# Reshaping a minibinder against a bulb-type lectin domain

The target is a bulb-type lectin domain-containing protein from Couchioplanes caeruleus.

Target sequence: MVGVARTGPGYALVDRAGRVTAFATSGTAPRSVLYPGERLHPGEQLTSGNGRYVLVMQGDGNLVEYDAGRPVWASGTNGRSGAVLEAQQDGNFVVYAPGHVAVWSTGTSGRPGSVLRIQDDRNVVVYAPGNLAAWASQTGV

Starting binder sequence: DENVDWEDLSSKEMKEFIVFLASFMKEVHEKRSKGELTEKVLKKIARKHLKKYSKMSPNVKKYMKLFVEDFIEDHAAQ

Structure prediction before any mutation:
Amino acid sequence: MVGVARTGPGYALVDRAGRVTAFATSGTAPRSVLYPGERLHPGEQLTSGNGRYVLVMQGDGNLVEYDAGRPVWASGTNGRSGAVLEAQQDGNFVVYAPGHVAVWSTGTSGRPGSVLRIQDDRNVVVYAPGNLAAWASQTGV
Amino acid sequence: DENVDWEDLSSKEMKEFIVFLASFMKEVHEKRSKGELTEKVLKKIARKHLKKYSKMSPNVKKYMKLFVEDFIEDHAAQ
């Protein structure tokens, strides 16, 4: 076991092979949706409803989706330790390095009420209200 | 997908919708942090905030309802 990440209601263990196991800490399922005004702090993650796929805001500053411990998508922002993913009220999802320096985003501003969802088909999608897809990781299986 | 006219919100209407979003999510987070966010409580929060902002334009109220319905559906699926 090489790391433990805290999630909203739970945590995740990552082994040296990159395998990820998610647990709920308060008896509720891990969250699969990041809503306006919410953040993923270093070590926090979203977990798909089936528990298999995780989107992790890593301590090294990279935002990474794992499929059973294998990385399948990344923001490419490693080296920005302490970065936070913010779900902005304007509909954009932005990785901010310390000092509130934007280093990556989904480019989805102008759609207030948008959510970021990690899905049971592995795709990570920004949906505007009414389930309008505005951005995707394109990692669906 | 073509049934949502997202570009119909004026700048003023977008600001009104954001006021609703912030108010609704604040109370949701408060209840979640106390371990009190059951489906019944969530539905009460939703009704309260939809009523609180019932004077907003019909277009804003349409998007408030869409957001709340999606949120409740997501919560019930967990």
């Amino acid at each position: 076991m090489v790391g433990v990440a805290r999630t909203g209601p739970g945590y995740a263990l990552v082994d040296r092979a990159g395998r990820v196991t998610a647990f709920a800490t308060s008896g509720t399922a891990p969250r699969s949706v990041l809503y306006p005004g919410e953040r993923l702090h270093p070590g926090e993650q979203l977990t798909s409803g089936n528990g298999r796929y995780v989107l992790v805001m890593q301590g090294d500053g990279n935002l990474v989706e794992y499929d059973a411990g294998r990385p399948v998508w990344a923001s490419g922002t490693n080296g920005r330790s302490g970065a936070v993913l913010e779900a902005q009220q304007d509909g954009n999802f932005v990785v901010y390095a310390p000092g509130h320096v934007a280093v990556w985003s989904t480019g989805t501003s102008g759609r207030p009420g948008s959510v970021l969802r990690i899905q049971d088909d592995r795709n990570v999608v920004v949906y505007a209200p009414g389930n309008l897809a505005a951005w995707a990781s394109q990692t669906g299986v | 997908d073509e049934n949502v006219d997202w570009e119909d919100l004026s700048s003023k209407e977008m600001k009104e919708f954001i006021v609703f979003l912030a108010s609704f999510m604040k109370e949701v987070h408060e209840k979640r942090s106390k371990g009190e966010l059951t489906e019944k409580v969530l539905k009460k929060i939703a009704r309260k905030h939809l009523k609180k902002y019932s004077k907003m334009s019909p277009n804003v109220k349409k998007y408030m309802k869409l957001f709340v319905e999606d949120f409740i559906e997501d919560h019930a699926a967990q």

Every structure and outcome here is a computed prediction, with no binding measurement behind it.

## 1. E2N+A22M

The binder's Glu2 lies in a loop with no lasting target contact, while Ala22, in helix 1, grazes target Gln89. The pair ranks higher than the starting design and becomes the template, the design on which further substitutions are made. Asn2 is just as detached and Met22 still only grazes Gln89, so the contacts neither explain the gain nor show which substitution earns it.

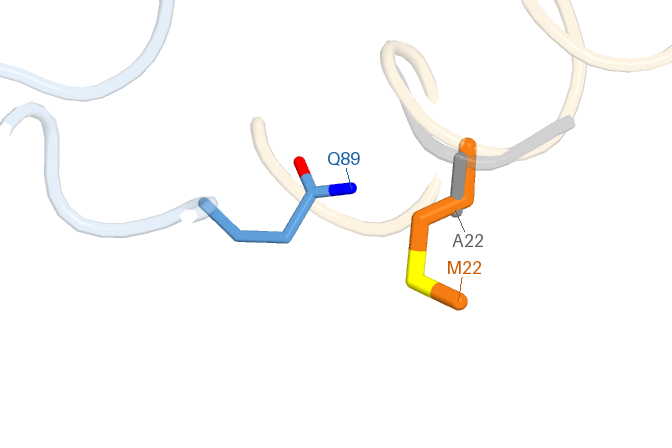
A22M beside target Gln89, with the old side chain in gray, the new one in orange and the target in blue. The close-ups each come from a single predicted structure, whose polar contacts are dashed; the description keeps to bonds found in a majority of the models.

## 2. L21R

Leu21, in the binder's helix 1, rests against target Pro112 and Gly113. With arginine here, the design ranks far lower and is dropped. No reliable bound arrangement emerges, probably because a long, charged side chain suits this small, uncharged surface poorly.

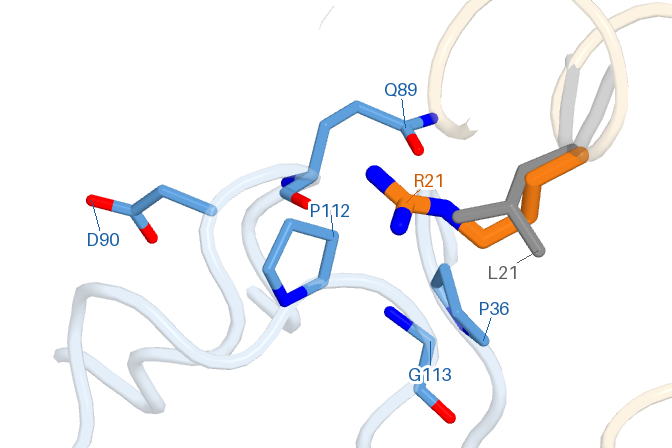
L21R laid onto the template's pose, near target Pro36, Gln89, Asp90, Pro112 and Gly113.

## 3. H29Y

Further along helix 1, His29 lies against target Glu38 and hydrogen-bonds to it. Tyrosine ranks far lower, leaving the template unchanged. The variant cannot be placed on the target with confidence. A longer, rigid ring may be unable to fit where histidine meets the carboxylate.

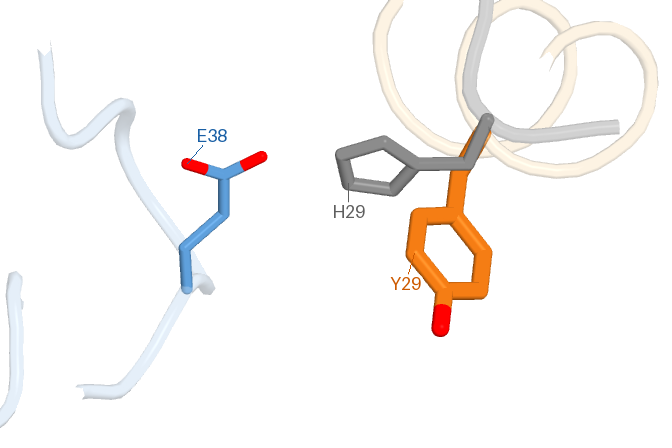
H29Y beside target Glu38.

## 4. H29R

The same histidine, the partner of target Glu38, now becomes arginine. The design ranks about level, so the template retains His29. Arg29 hydrogen-bonds to the backbone of target Pro36, and binder Asp70 gains hydrogen bonds to target Asn131. These may offset the lost bond to Glu38, with arginine's flexibility allowing a fit that tyrosine cannot find.

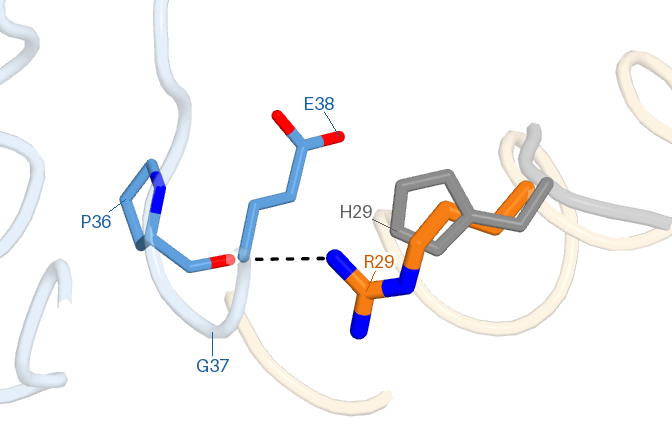
H29R with target Pro36, Gly37 and Glu38.

## 5. F71M

In the binder's helix 3, Phe71 leans on target Tyr35. Methionine ranks higher and is carried forward. Met71 keeps the Tyr35 contact, and binder Asp74 now meets target Val33. A flexible hydrophobic chain may let the helix settle more comfortably than a stiff ring does.

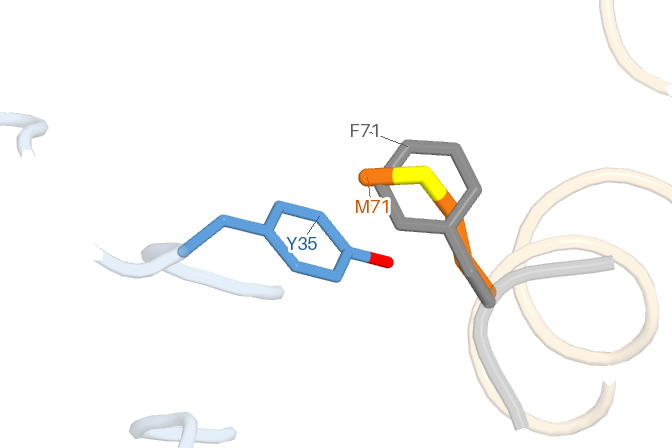
F71M next to target Tyr35.

## 6. V4A+D5N+H29R+E69K

Binder Val4, in a loop, brushes target Pro129, Gly130 and Leu132. Its neighbour Asp5 and Glu69 of helix 3 make no lasting contact, while His29 bonds to target Glu38. Together the substitutions rank higher, and all enter the template.

Arg29 only skims Glu38, and the other new residues stay off the target. The binder's shift toward positive charge might help, but the contacts offer no clear explanation, and H29R alone is neutral in step 4.

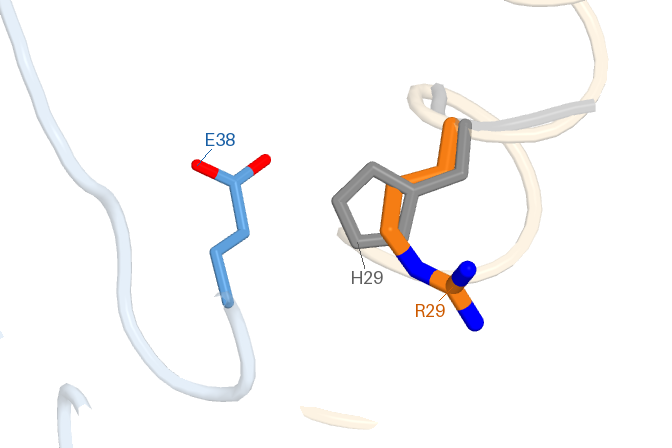
H29R beside target Glu38.

## 7. N3W+F67L

The binder's loop residue Asn3 lightly touches target Leu132, and Phe67 in helix 3 covers target Tyr35, Pro36 and Gly113. This combination ranks far lower and is discarded. It yields no dependable complex. Leucine may be too small to span the patch under the ring, although the bulky Trp3 could also be responsible.

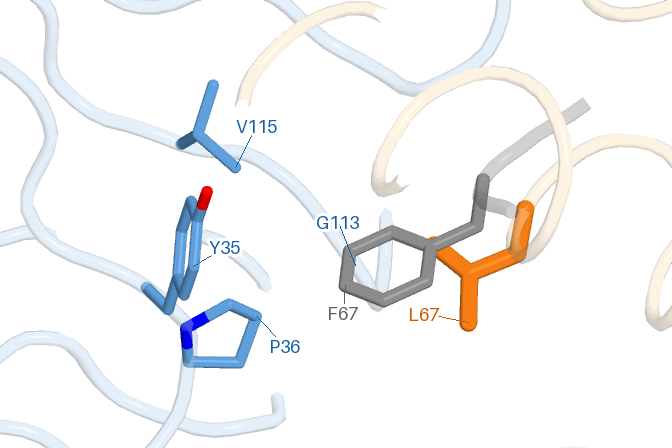
F67L among target Tyr35, Pro36, Gly113 and Val115.

## 8. R32K

Arg32 of helix 1 forms a salt bridge with target Glu38 and lies against target Arg31, despite their like charges. Lysine ranks lower, so arginine stays. Lys32 loses the salt bridge and hardly reaches Arg31. Positive charge alone seems insufficient: arginine's reach and its flat, hydrogen-bonding guanidinium group probably matter.

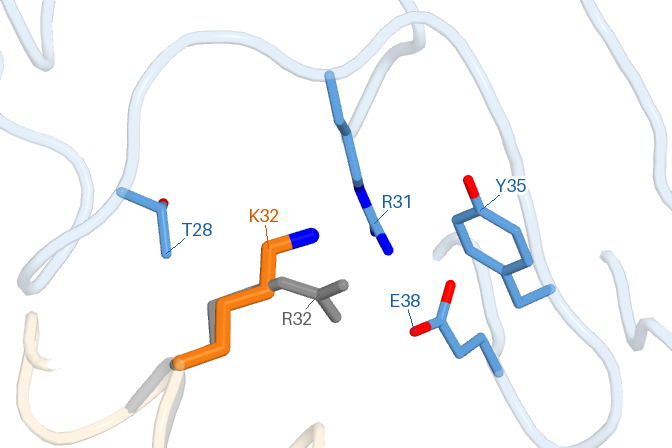
R32K with target Thr28, Arg31, Tyr35 and Glu38.

## 9. L21F+Y63F+L66R+M71Y

Binder Leu21 sits on target Pro112 and Gly113. In helix 3, Tyr63 meets target Pro129, Leu66 meets Pro129 and Gly130, and Met71 meets Tyr35. The variant ranks far lower and is set aside, with no convincing binding mode. Rings at positions 21 and 71 may crowd the interface, or Arg66 may bury a charge, but these effects cannot be separated.

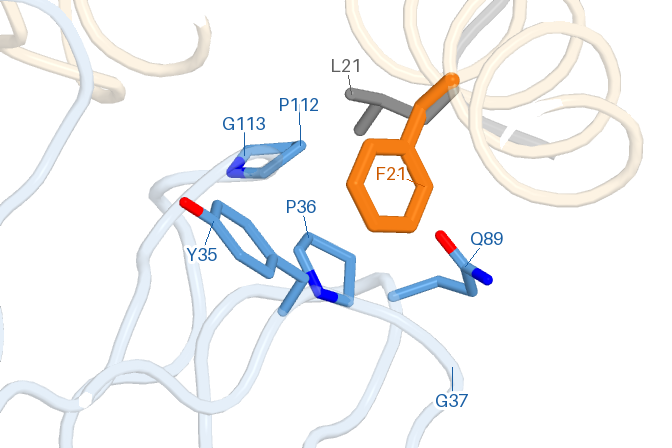
L21F overlaid on the template's pose, near target Tyr35, Pro36, Gln89, Pro112 and Gly113.

## 10. D70Q

Asp70, in helix 3, hydrogen-bonds to the backbone of target Gly130. Glutamine ranks higher and joins the template. Gln70 gives up that bond and only brushes target Val115, Arg117 and Asn131, while binder Met25 settles against target Glu38 and binder Asp74 against target Tyr35. A neutral side chain may cost less to shield from water than a carboxylate, and closer packing elsewhere may repay the lost bond.

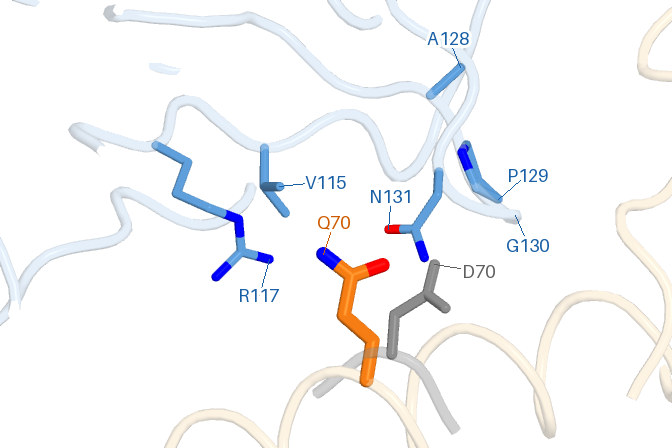
D70Q near target Val115, Arg117, Gly130 and Asn131.

## 11. M56F

Met56 occupies a binder loop and has no persistent contact with the target. The ranking is essentially unchanged, and methionine remains. Phe56 makes no lasting contact either, which is the likely reason the substitution matters so little.

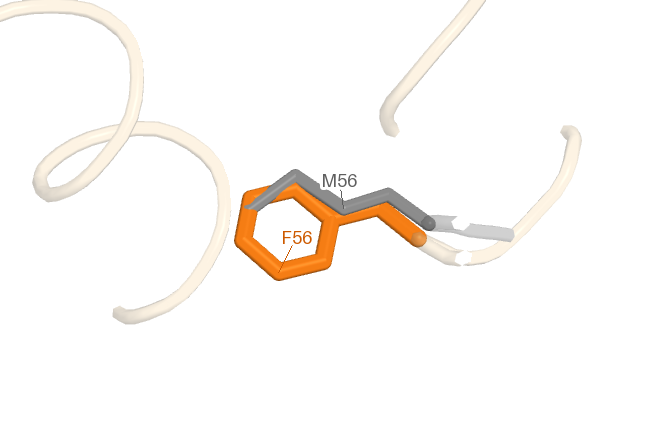
M56F, with no target residue close enough to be drawn.

## 12. L21H

Histidine replaces binder Leu21, which lies over target Pro112 and Gly113. The result ranks far lower and is not kept. As with arginine, the binder's position on the target becomes uncertain. Histidine is much closer to leucine in size, which suggests that polarity or shape matters here as well as length.

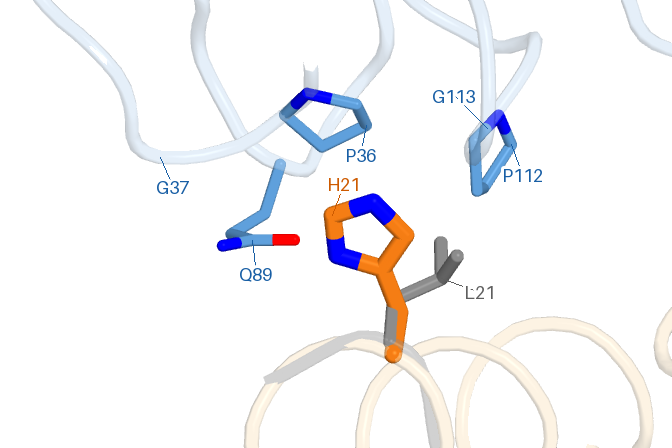
L21H laid onto the template's pose, near target Pro36, Gln89, Pro112 and Gly113.

## 13. Y63F

Tyr63 of helix 3 rests on target Pro129. Phenylalanine ranks about the same, and the template keeps tyrosine. Phe63 preserves the proline contact, so the hydroxyl appears dispensable. This also makes Y63F an unlikely cause of the drop in step 9.

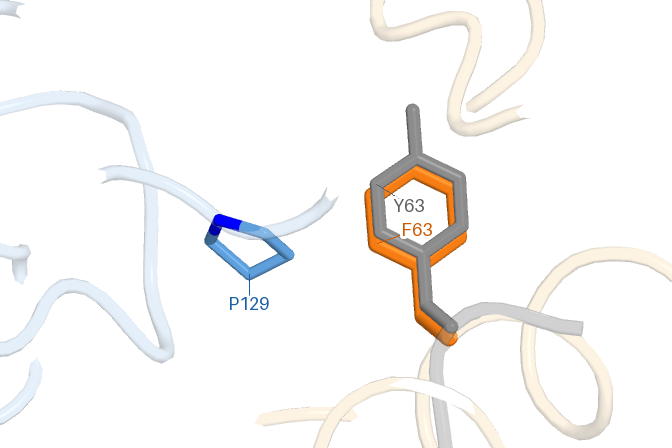
Y63F beside target Pro129.

## 14. Y63H

This step puts histidine in place of binder Tyr63, against target Pro129. It ranks neither clearly higher nor lower, and Tyr63 stays. His63 only grazes the proline, while binder Phe17 loses target Pro129 and binder Leu21 loses target Gly113. Close packing on Pro129 from position 63 therefore seems to contribute little.

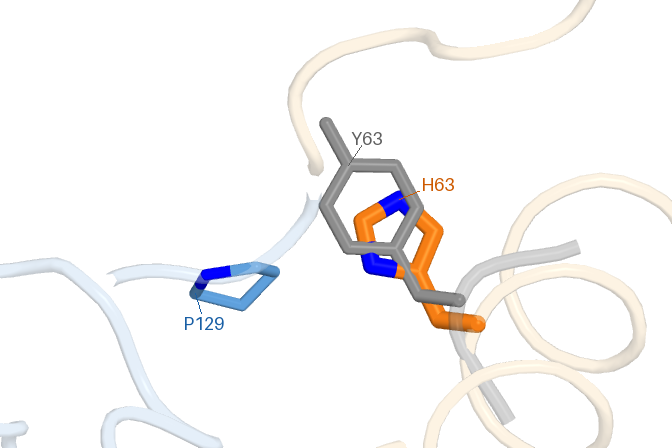
Y63H beside target Pro129.

## 15. L66A

In the current template, Leu66 of helix 3 makes only glancing contact with target Gly130. Alanine ranks higher and is adopted. Ala66 has no lasting target contact. Binder Trp6 trades target Arg111 for Gly130, and binder Phe17 leaves target Pro129. Trimming a large side chain that does little may give Trp6 room to settle on this target loop.

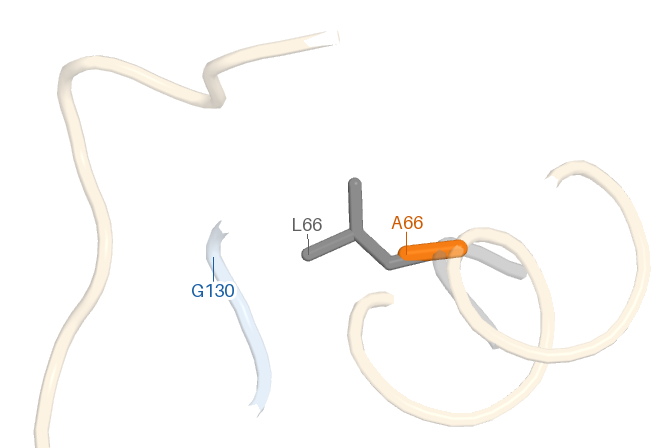
L66A near target Gly130.

## 16. N2V+F17Q+L21I+Q70M

The binder's Asn2 is free of the target, Phe17 and Leu21 in helix 1 both cover target Pro112 and Gly113, and Gln70 skims target Arg117. The set ranks lower, and the template stands.

Val2 brushes target Leu132, and Gln17 touches Pro112 and bonds to its backbone. Ile21 keeps leucine's partners and adds target Pro36, while Met70 lies against target Val115, Ala128, Pro129 and Asn131. Other contacts appear too, but binder Met25 parts from target Glu38 and binder Arg32 from target Arg31. Those losses, or removal of the Phe17 ring, may outweigh the additions; no single substitution can be blamed.

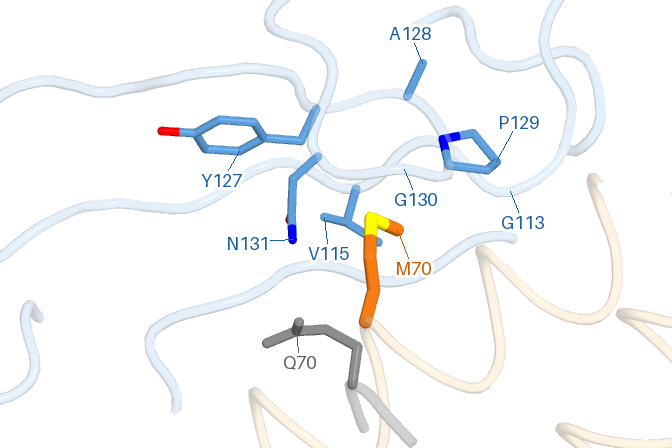
Q70M among target Val115, Ala128, Pro129 and Asn131.

## 17. M14F+I18D+R29I+R32Y

All these positions lie in helix 1. Met14 touches target Pro112, Ile18 touches Gln89 and Pro112, Arg29 rests on Glu38, and Arg32 bridges to Glu38 alongside target Arg31. The design ranks far lower and is abandoned, with no trustworthy model of the complex. Plausible causes include placing a carboxylate against Pro112 and stripping Glu38 of its positive partners.

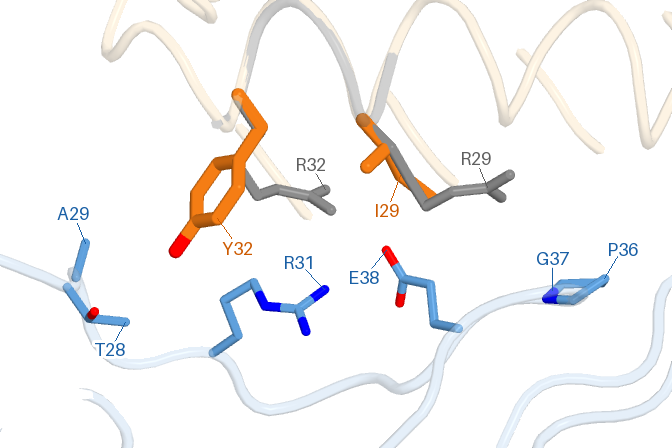
R32Y and R29I overlaid on the template's pose, near target Arg31, Pro36 and Glu38.

## 18. L21F+R32Q

Binder Leu21 covers target Pro112 and Gly113, and binder Arg32 engages target Glu38 and Arg31. Changing both ranks far lower, so neither substitution is kept. Again no bound arrangement is reliable. Phenylalanine may be too bulky, consistent with step 9, and glutamine cannot form the salt bridge. Either or both could account for the fall.

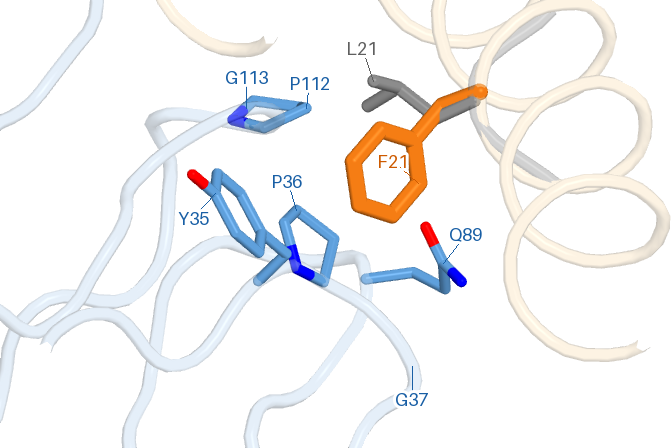
L21F laid onto the template's pose, near target Tyr35, Pro36, Gln89, Pro112 and Gly113.

## The final design

The best design is the template from step 15, carrying E2N+V4A+D5N+A22M+H29R+L66A+E69K+D70Q+F71M. It ranks far higher than the start, and its interface is predicted with confidence.

Final binder sequence: DNNANWEDLSSKEMKEFIVFLMSFMKEVREKRSKGELTEKVLKKIARKHLKKYSKMSPNVKKYMKAFVKQMIEDHAAQ

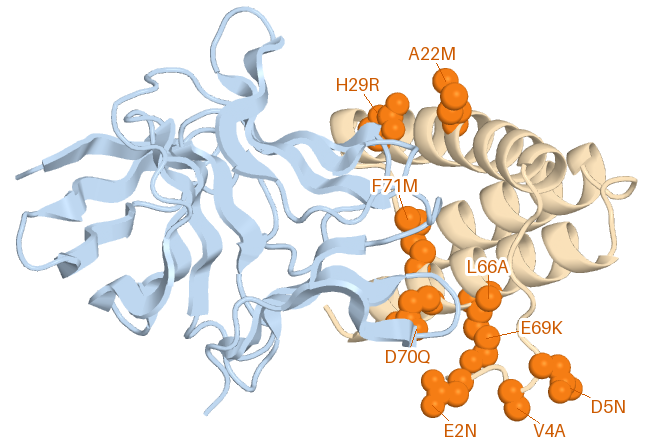
The final complex, with the target in pale blue, the binder in pale orange and side chains that differ from the start as orange spheres.

## What this target wants from a binder

The predictions favor a hydrophobic face on helix 1, where Met14, Phe17, Ile18 and Leu21 gather around target Pro112 and Gly113, and Met22 meets target Gln89. Position 21 does best as leucine. Arginine and histidine each rank far lower alone, while phenylalanine and isoleucine appear only in combinations that lose ground.

At target Glu38, the predictions favor a salt bridge from Arg32, which even lysine does not reproduce. Binder Met25 lies alongside, and position 29 accepts histidine or arginine but not tyrosine.

On helix 3, the favored arrangement sets Phe67 and a flexible Met71 against target Tyr35, with Asp74 hydrogen-bonded to that tyrosine and paired with target Arg117. Near target Pro129 and Gly130, where binder Trp6 rests, a light touch is preferred: small alanine at position 66, neutral glutamine at 70, and any of the rings tried at 63.

The changes to avoid are polar or bulky side chains at position 21, loss of Arg32 and probably loss of the Phe67 ring. Extra contacts alone do not guarantee stronger predicted binding.